Side-chain recognition between a minibinder and a PTS subunit IIA

The target was subunit IIA of a bacterial PTS sugar transporter.

Target sequence: MNLSEFMKEELIFLNVHVKDKEDLFKHIVDSMAEYRLIEEPASFLEELMQRENKASTFIGRGIALPHTRTLYVESPIIAFARLDNPISFSQNPQDAVRLVFLMGTPKSDPNTYLKILADLCAQLRDNDFRDQLMNVEERKQVLRMLAN

Starting minibinder sequence: SEKRKEKLIEFLASPDVERKVKASKSKELKRLYKKFMKEVKKRSKKELVKDPKFVKLMMKVFELYFSL

In silico complex, binder last:
Amino acid sequence: MNLSEFMKEELIFLNVHVKDKEDLFKHIVDSMAEYRLIEEPASFLEELMQRENKASTFIGRGIALPHTRTLYVESPIIAFARLDNPISFSQNPQDAVRLVFLMGTPKSDPNTYLKILADLCAQLRDNDFRDQLMNVEERKQVLRMLAN
Amino acid sequence: SEKRKEKLIEFLASPDVERKVKASKSKELKRLYKKFMKEVKKRSKKELVKDPKFVKLMMKVFELYFSL
């Protein structure tokens, strides 16, 4: 799957410094709103936080996949953030996160949400792929890495 | 792709996922995960990704895991 079709260069953040996951989500959602990629930013942020707080999207290896199926996007959108300092996505301090893929998908399109998550989980099992994400210096390179 | 489906099997069969499934309150997830792991123990990943019934089971387990 070519995940870069759902990504904008402007939503690729390579040197993020935030204090916690809510701060991170707000930073990304504010950018999505600035580029007119979402409706109702405050409601979208609340959905993301509620979904994450229900069950952490930490999948191991320093990675979280915050997501929501929502009325506030017209098409799937993925943001990528690399954090300068690890932050915790759960009550377990061993669940520290450095790499985040944040996603909103339309409620009317349940199939794409699952395909995106499955493809991300599969690619992120690869150690070299994660190392490249940790070391990349250009936003366009992230897009190329996520293009099939 | 078949290689990515093999990696998805590795993800779902990982100790971290197994631990979270065991801690889940979802009886359906636990039941289907048990079936999924039984198949993973019987056949290679290359065989499993070519079986449409297994792939359907795998994707349902994946869906329930993220729907917690």
């Amino acid at each position: 799957m070519n995940l870069s079709e759902f990504m904008k260069e402007e939503l690729i953040f390579l040197n993020v410094h935030v204090k916690d996951k809510e701060d991170l989500f707000k930073h990304i959602v504010d950018s999505m709103a600035e580029y007119r990629l979402i409706e109702e930013p405050a409601s979208f942020l609340e959905e993301l936080m509620q979904r994450e707080n229900k069950a952490s999207t930490f999948i191991g290896r320093g990675i979280a996949l915050p997501h929501t199926r929502t009325l506030y996007v017209e098409s799937p959108i993925i943001a990528f953030a690399r954090l300068d300092n690890p932050i915790s996505f759960s009550q377990n301090p061993q669940d520290a996160v450095r790499l985040v893929f944040l996603m909103g998908t339309p409620k009317s399109d349940p199939n794409t949400y699952l395909k995106i998550l499955a493809d991300l989980c599969a690619q992120l099992r690869d150690n070299d792929f994660r190392d490249q994400l940790m070391n990349v210096e250009e936003r366009k390179q992230v897009l190329r890495m996520l293009a099939n | 792709s078949e290689k990515r489906k093999e990696k998805l099997i590795e993800f779902l069969a990982s100790p971290d996922v197994e631990r979270k499934v065991k801690a889940s309150k979802s009886k359906e997830l636990k039941r289907l995960y048990k079936k999924f792991m039984k198949e993973v123990k019987k056949r290679s990943k290359k065989e499993l990704v070519k079986d449409p019934k297994f792939v359907k089971l795998m994707m349902k387990v994946f869906e329930l895991y993220f729907s917690l």

All structures and binding effects described here were predicted by computation, and none was measured.

In the first round, the binder carried F66Q, and its predicted association with the target was strongly disfavored relative to the starting sequence. Phe66, in the binder's fifth helix, had rested against target Ile59, Leu65, His67, Leu117 and Cys121, with a backbone hydrogen bond to Arg51. The glutamine variant could not be placed reliably on the target. A polar amide was probably a poor substitute for a ring in this largely hydrophobic site.

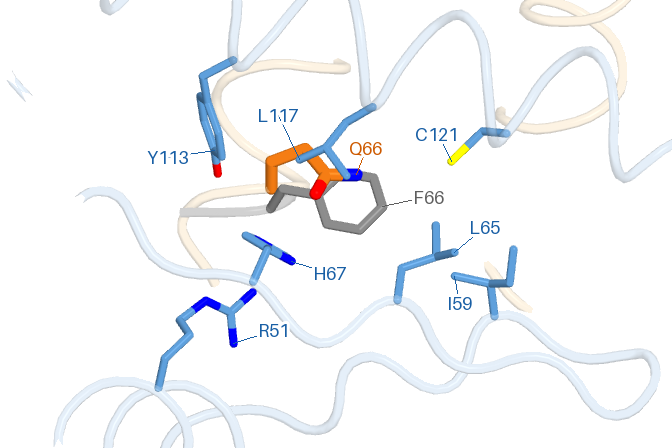
F66Q near target Ile59, Leu65, His67 and Leu117, with the old side chain in gray, the new one in orange and target residues in blue. These views use one predicted model apiece and draw its polar contacts as dashes; the text goes by what most predictions agree on, which may be fewer bonds.

The next round paired R4D with S26N, and predicted binding was worse than for the unchanged parent sequence. Arg4, in the binder's first helix, had formed a salt bridge with target Asp119 and touched Gln123. Aspartate instead put a negative charge beside Asp119. Binder loop position 26 made no lasting contact in either form, so repulsion was the likelier cause, although the mutations were not separated.

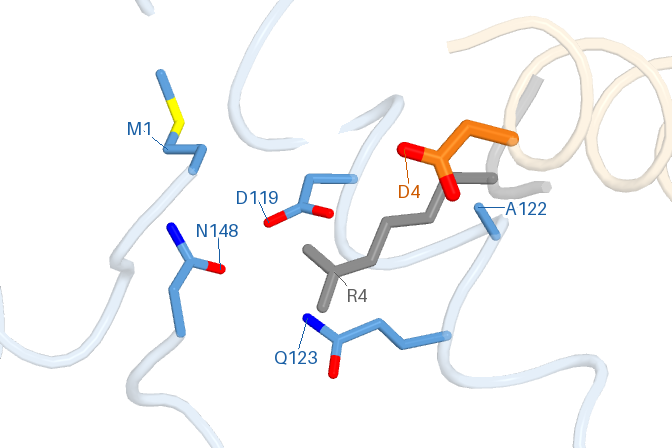
R4D beside target Asp119 and Gln123.

Given F11Y, the variant was expected to fall far short of the parent sequence in binding. Phe11, in the binder's first helix, had lain against target Ile59, Cys121 and Arg125, whereas tyrosine kept only Cys121. The added hydroxyl may have been hard to accommodate, shifting the ring away from Ile59.

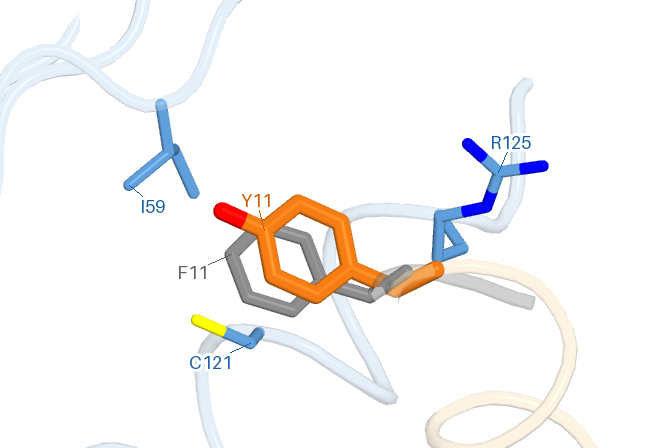
F11Y with target Ile59, Cys121 and Arg125.

For the binder carrying L8V, association was predicted to be disfavored relative to the parent sequence. Both leucine and valine touched target Ala118 from the first helix, so the contacts did not explain the difference. The shorter valine may have covered this small residue less fully, and it is also less suited to helices.

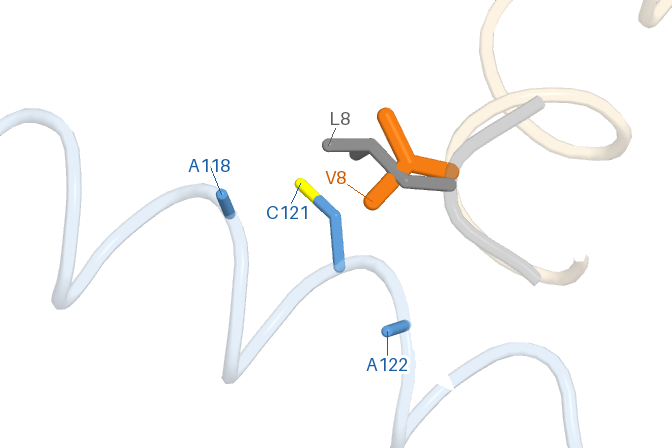
L8V opposite target Ala118.

The mutation F62L gave better predicted binding and entered the parent sequence. From the binder's fifth helix, Phe62 had met Leu114, Leu117, Ala118 and Cys121 on a target helix. Leucine retained only Leu114 and Ala118. Since contacts were lost, the benefit may have come from a smaller, more flexible side chain letting the two helices settle together.

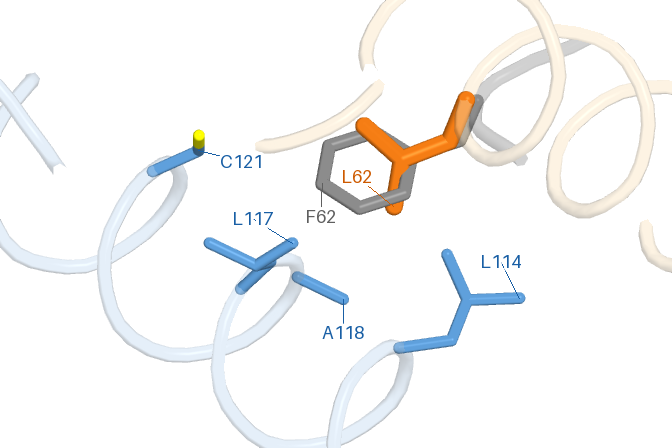
F62L against target Leu114, Leu117, Ala118 and Cys121.

With F66S and L68F together, the variant was expected to bind far less well than the parent sequence, which now contained Leu62. Ser66 made backbone hydrogen bonds to target Arg51 and His67 and a hydrogen bond to Tyr113, but the ring's packing was gone. At the binder's terminus, Leu68 had grazed target Lys54 and Ala55, and Phe68 found no stable partner. Binder Met59 and Leu62 gained contacts with target Ala118 and Leu117, respectively. These gains apparently could not offset the vacated hydrophobic site, though L68F may have contributed.

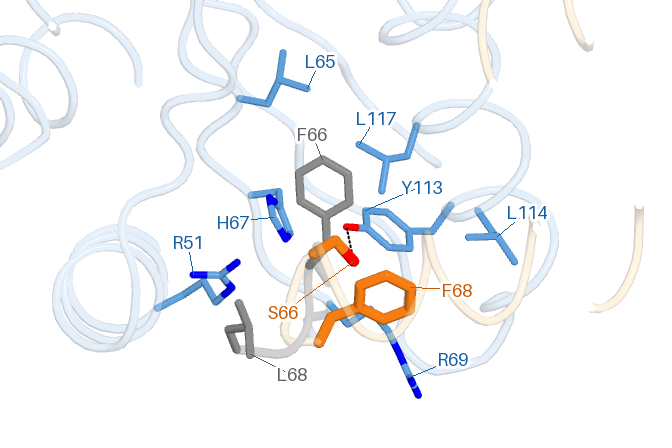
F66S and L68F, with target Arg51, His67, Tyr113 and Leu117.

When the binder carried F66M and S67K, its predicted association was strongly disfavored relative to the parent sequence. Met66 hydrogen-bonded through the backbone to target Arg51 and His67 but packed only against Leu117. Ser67 had lightly touched target Arg51 and Tyr113, while Lys67 brought a positive charge near Arg69. Binder Met59 again reached target Ala118. Either incomplete filling of the phenylalanine site or charge repulsion could have accounted for the loss.

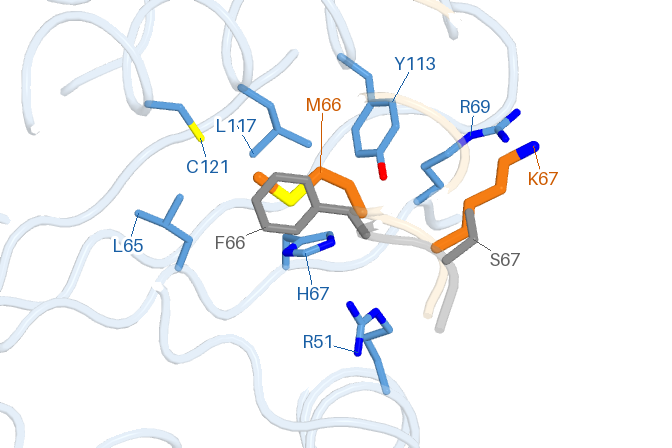
F66M and S67K, with target Arg51, His67, Arg69 and Leu117.

In the following round, Y65N left predicted binding about equivalent to that of the parent sequence and was not retained. Tyr65, in the binder's fifth helix, had only brushed target Phe58, and asparagine made no persistent contact. The tyrosine had apparently contributed little.

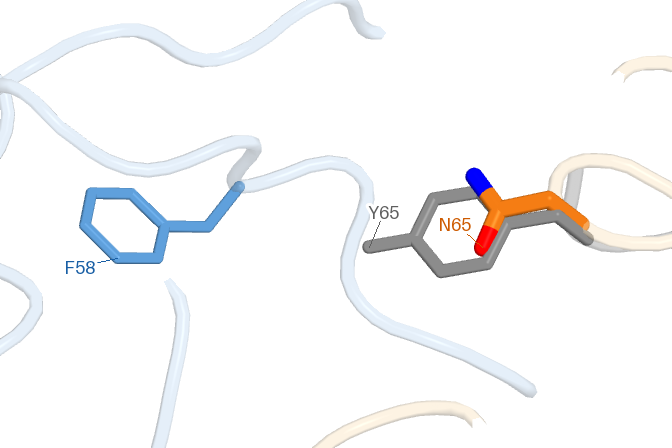
Y65N near target Phe58.

Given Y65W, the variant was expected to surpass the parent sequence in binding, and it became the new parent. Tryptophan packed against Ile59 in a target loop, and binder Met59 gained contact with target Ala118. The larger ring system probably reached hydrophobic surface that neither tyrosine nor asparagine could cover.

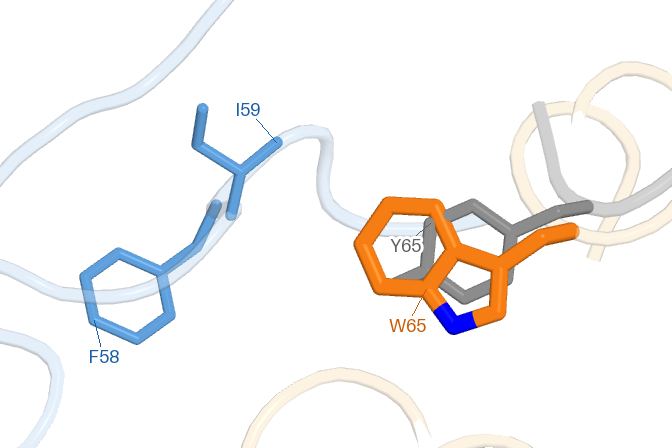
Y65W with target Phe58 and Ile59.

For the binder carrying L62W, association was predicted to be much less favorable than for the parent sequence, now containing Leu62 and Trp65. Leucine had sat against target Leu114 and Ala118, but tryptophan yielded no dependable bound arrangement. The order of preference, leucine over phenylalanine over tryptophan, suggested limited room between the helices.

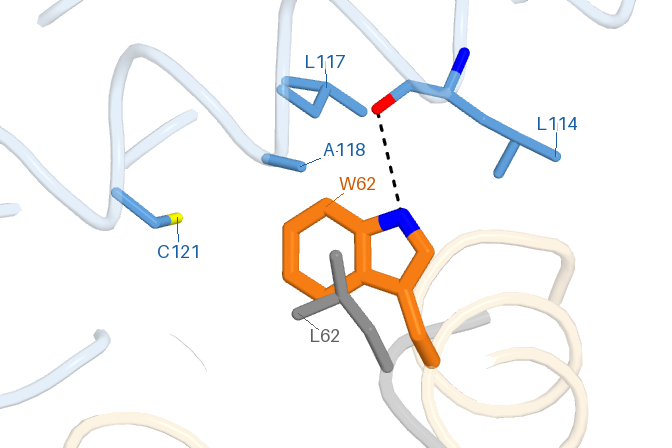
L62W facing target Leu114, Leu117, Ala118 and Cys121.

The mutation K20E made predicted binding far worse than that of the parent sequence. Lys20, in the binder's second helix, had hydrogen-bonded to the backbone of target Ser56, and to that of Phe58 in the starting design. Glutamate made no steady contact. Lysine can donate a hydrogen bond to a backbone carbonyl and a carboxylate cannot, which plausibly explained the loss.

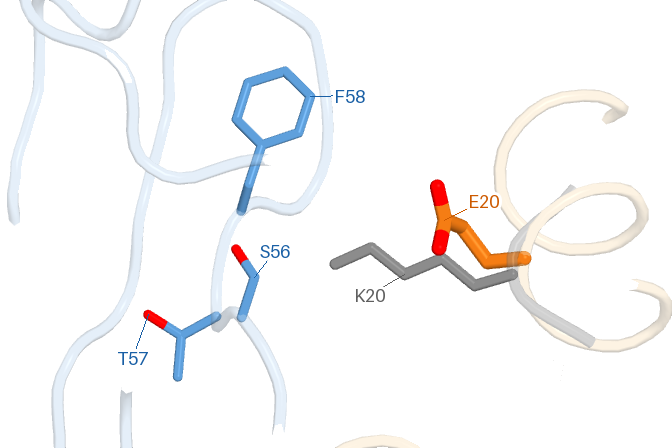
K20E beside target Ser56, Thr57 and Phe58.

With F11W, the variant was expected to roughly equal the parent sequence in binding, and Phe11 was kept. Tryptophan preserved the packing on target Ile59 and Cys121 and added a hydrogen bond to the Ile59 backbone. It gave up target Arg125, however, and binder Phe66 lost target Leu65. Unlike tyrosine, this larger ring stayed on Ile59, which may have been why it was tolerated.

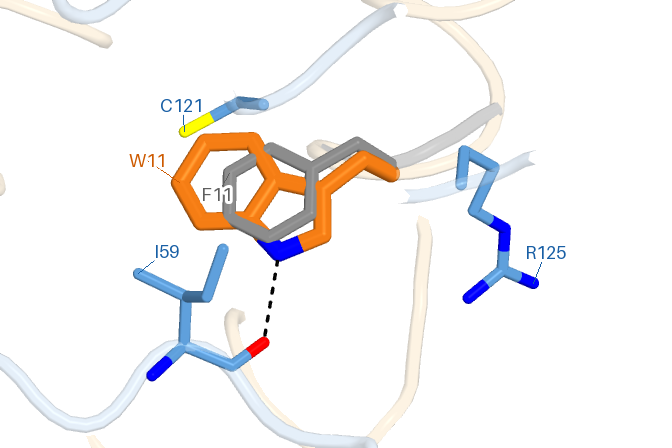
F11W with target Ile59, Cys121 and Arg125.

For the binder carrying E63S and L68I, predicted association was on par with the parent sequence, and neither mutation was adopted. In the fifth helix, Ser63 touched target Leu114 as glutamate had. Ile68, like leucine, only skimmed target Lys54 and Ala55, while binder Phe66 lost target Leu65. The charge at position 63 therefore seemed dispensable.

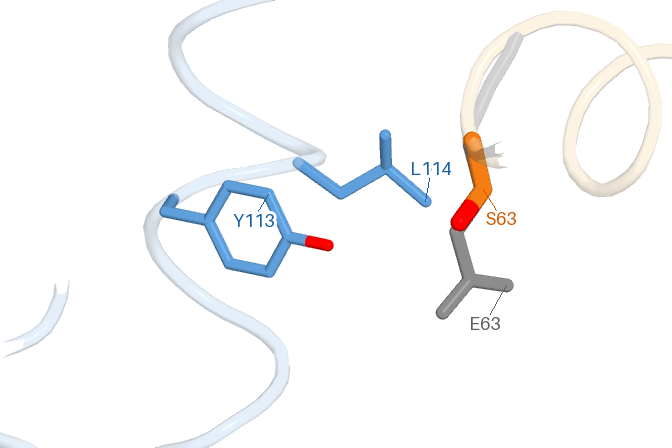
E63S near target Tyr113 and Leu114.

The round with F11A gave far worse predicted binding than the parent sequence. Alanine still touched target Cys121 and Arg125 but not Ile59, and the interface rearranged. Binder Lys20 exchanged its bond to target Ser56 for contact with Phe58 and a salt bridge to Asp95, and binder Trp65 gained a backbone hydrogen bond to target Arg51. Binder Arg4 and Met59 lost their packing on target Asp119 and Ala118, respectively. Both disfavored replacements at position 11 had lost Ile59, suggesting that this contact helped seat the binder.

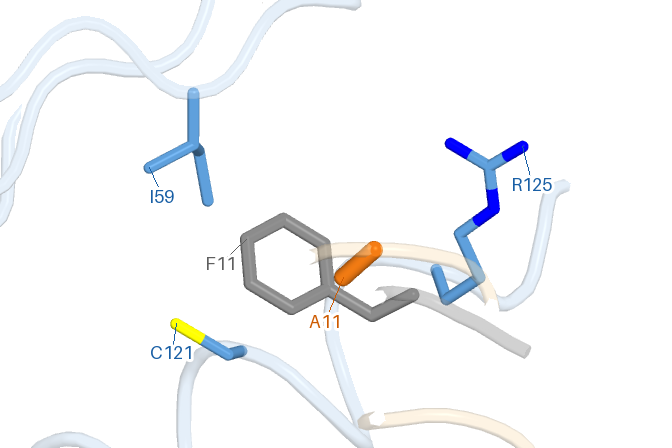
F11A with target Ile59, Cys121 and Arg125.

Given E10Y and E63D, the variant was expected to fall short of the parent sequence in binding. In the first helix, Tyr10 packed on target Arg125, which glutamate had scarcely reached. Asp63 kept target Leu114 and added a hydrogen bond to Tyr113, and binder Lys7 gained a salt bridge to target Asp126. These added contacts did not explain the decline, and neither mutation could be singled out.

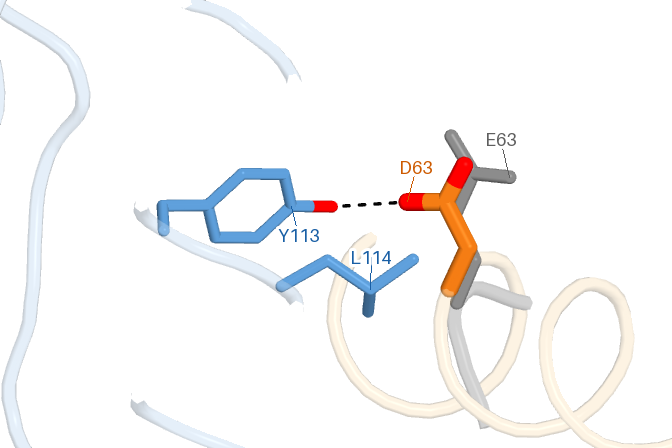
E63D near target Tyr113 and Leu114.

For the binder carrying L8F and L68I, predicted association was favored over the parent sequence, and both mutations were kept. Phe8 lay on target Ala118 as leucine had, and Ile68 just grazed target Ala55. Binder Asp16 gained a salt bridge to target Arg61, binder Leu62 reached target Leu117, and binder Phe66 exchanged target Leu65 for Thr57. Better coverage of Ala118 would fit the earlier result with valine, and L68I had shown no benefit alongside E63S, but L8F was never tested alone.

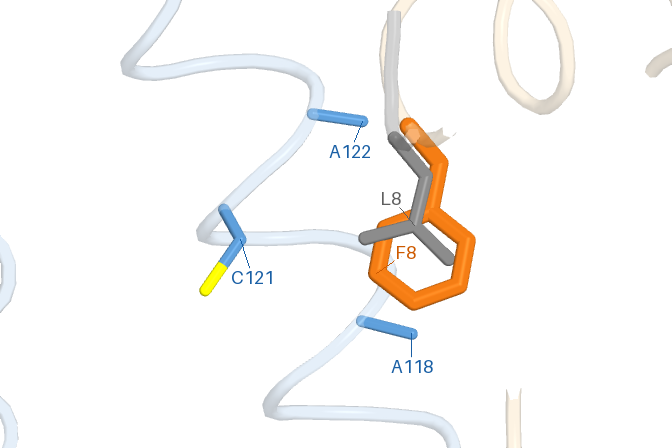
L8F opposite target Ala118, Cys121 and Ala122.

The best design overall combined L8F, F62L, Y65W and L68I. It had a confidently modelled interface and was predicted to bind far better than the starting sequence.

Final minibinder sequence: SEKRKEKFIEFLASPDVERKVKASKSKELKRLYKKFMKEVKKRSKKELVKDPKFVKLMMKVLELWFSI

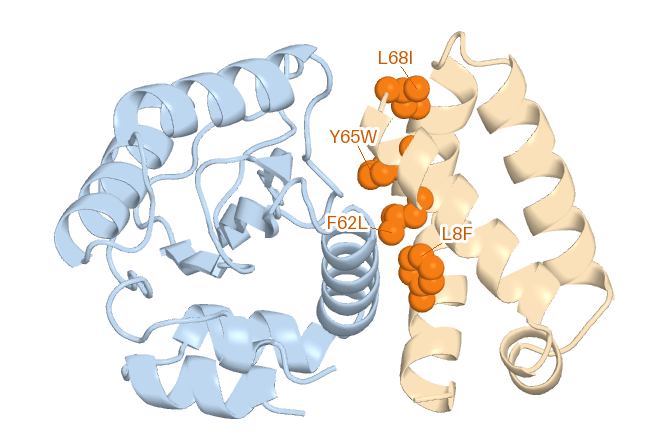
The final complex, with the target in pale blue, the binder in pale orange and side chains that differ from the start as orange spheres.

The predictions favored a binder that covered the target's Ile59 loop and the helix face from Leu114 to Cys121 with hydrophobic side chains of suitable size. Phenylalanine was preferred at binder position 66, and phenylalanine or tryptophan at 11, where both reached target Ile59. Tryptophan at 65 added to that packing, leucine suited position 62, and a large hydrophobic residue appeared best at 8. Around this core, the predictions favored Lys20 as a donor to the target's loop backbone and, less certainly, Arg4 opposite target Asp119.

The choices they disfavored were polar replacements at binder position 66, tyrosine or alanine at 11, tryptophan at 62, valine at 8 and glutamate at 20. Like charges near target Asp119 or Arg69 also accompanied poorer predicted binding, though only in paired mutations. Extra hydrogen bonds and salt bridges did not rescue variants that had lost the central hydrophobic packing.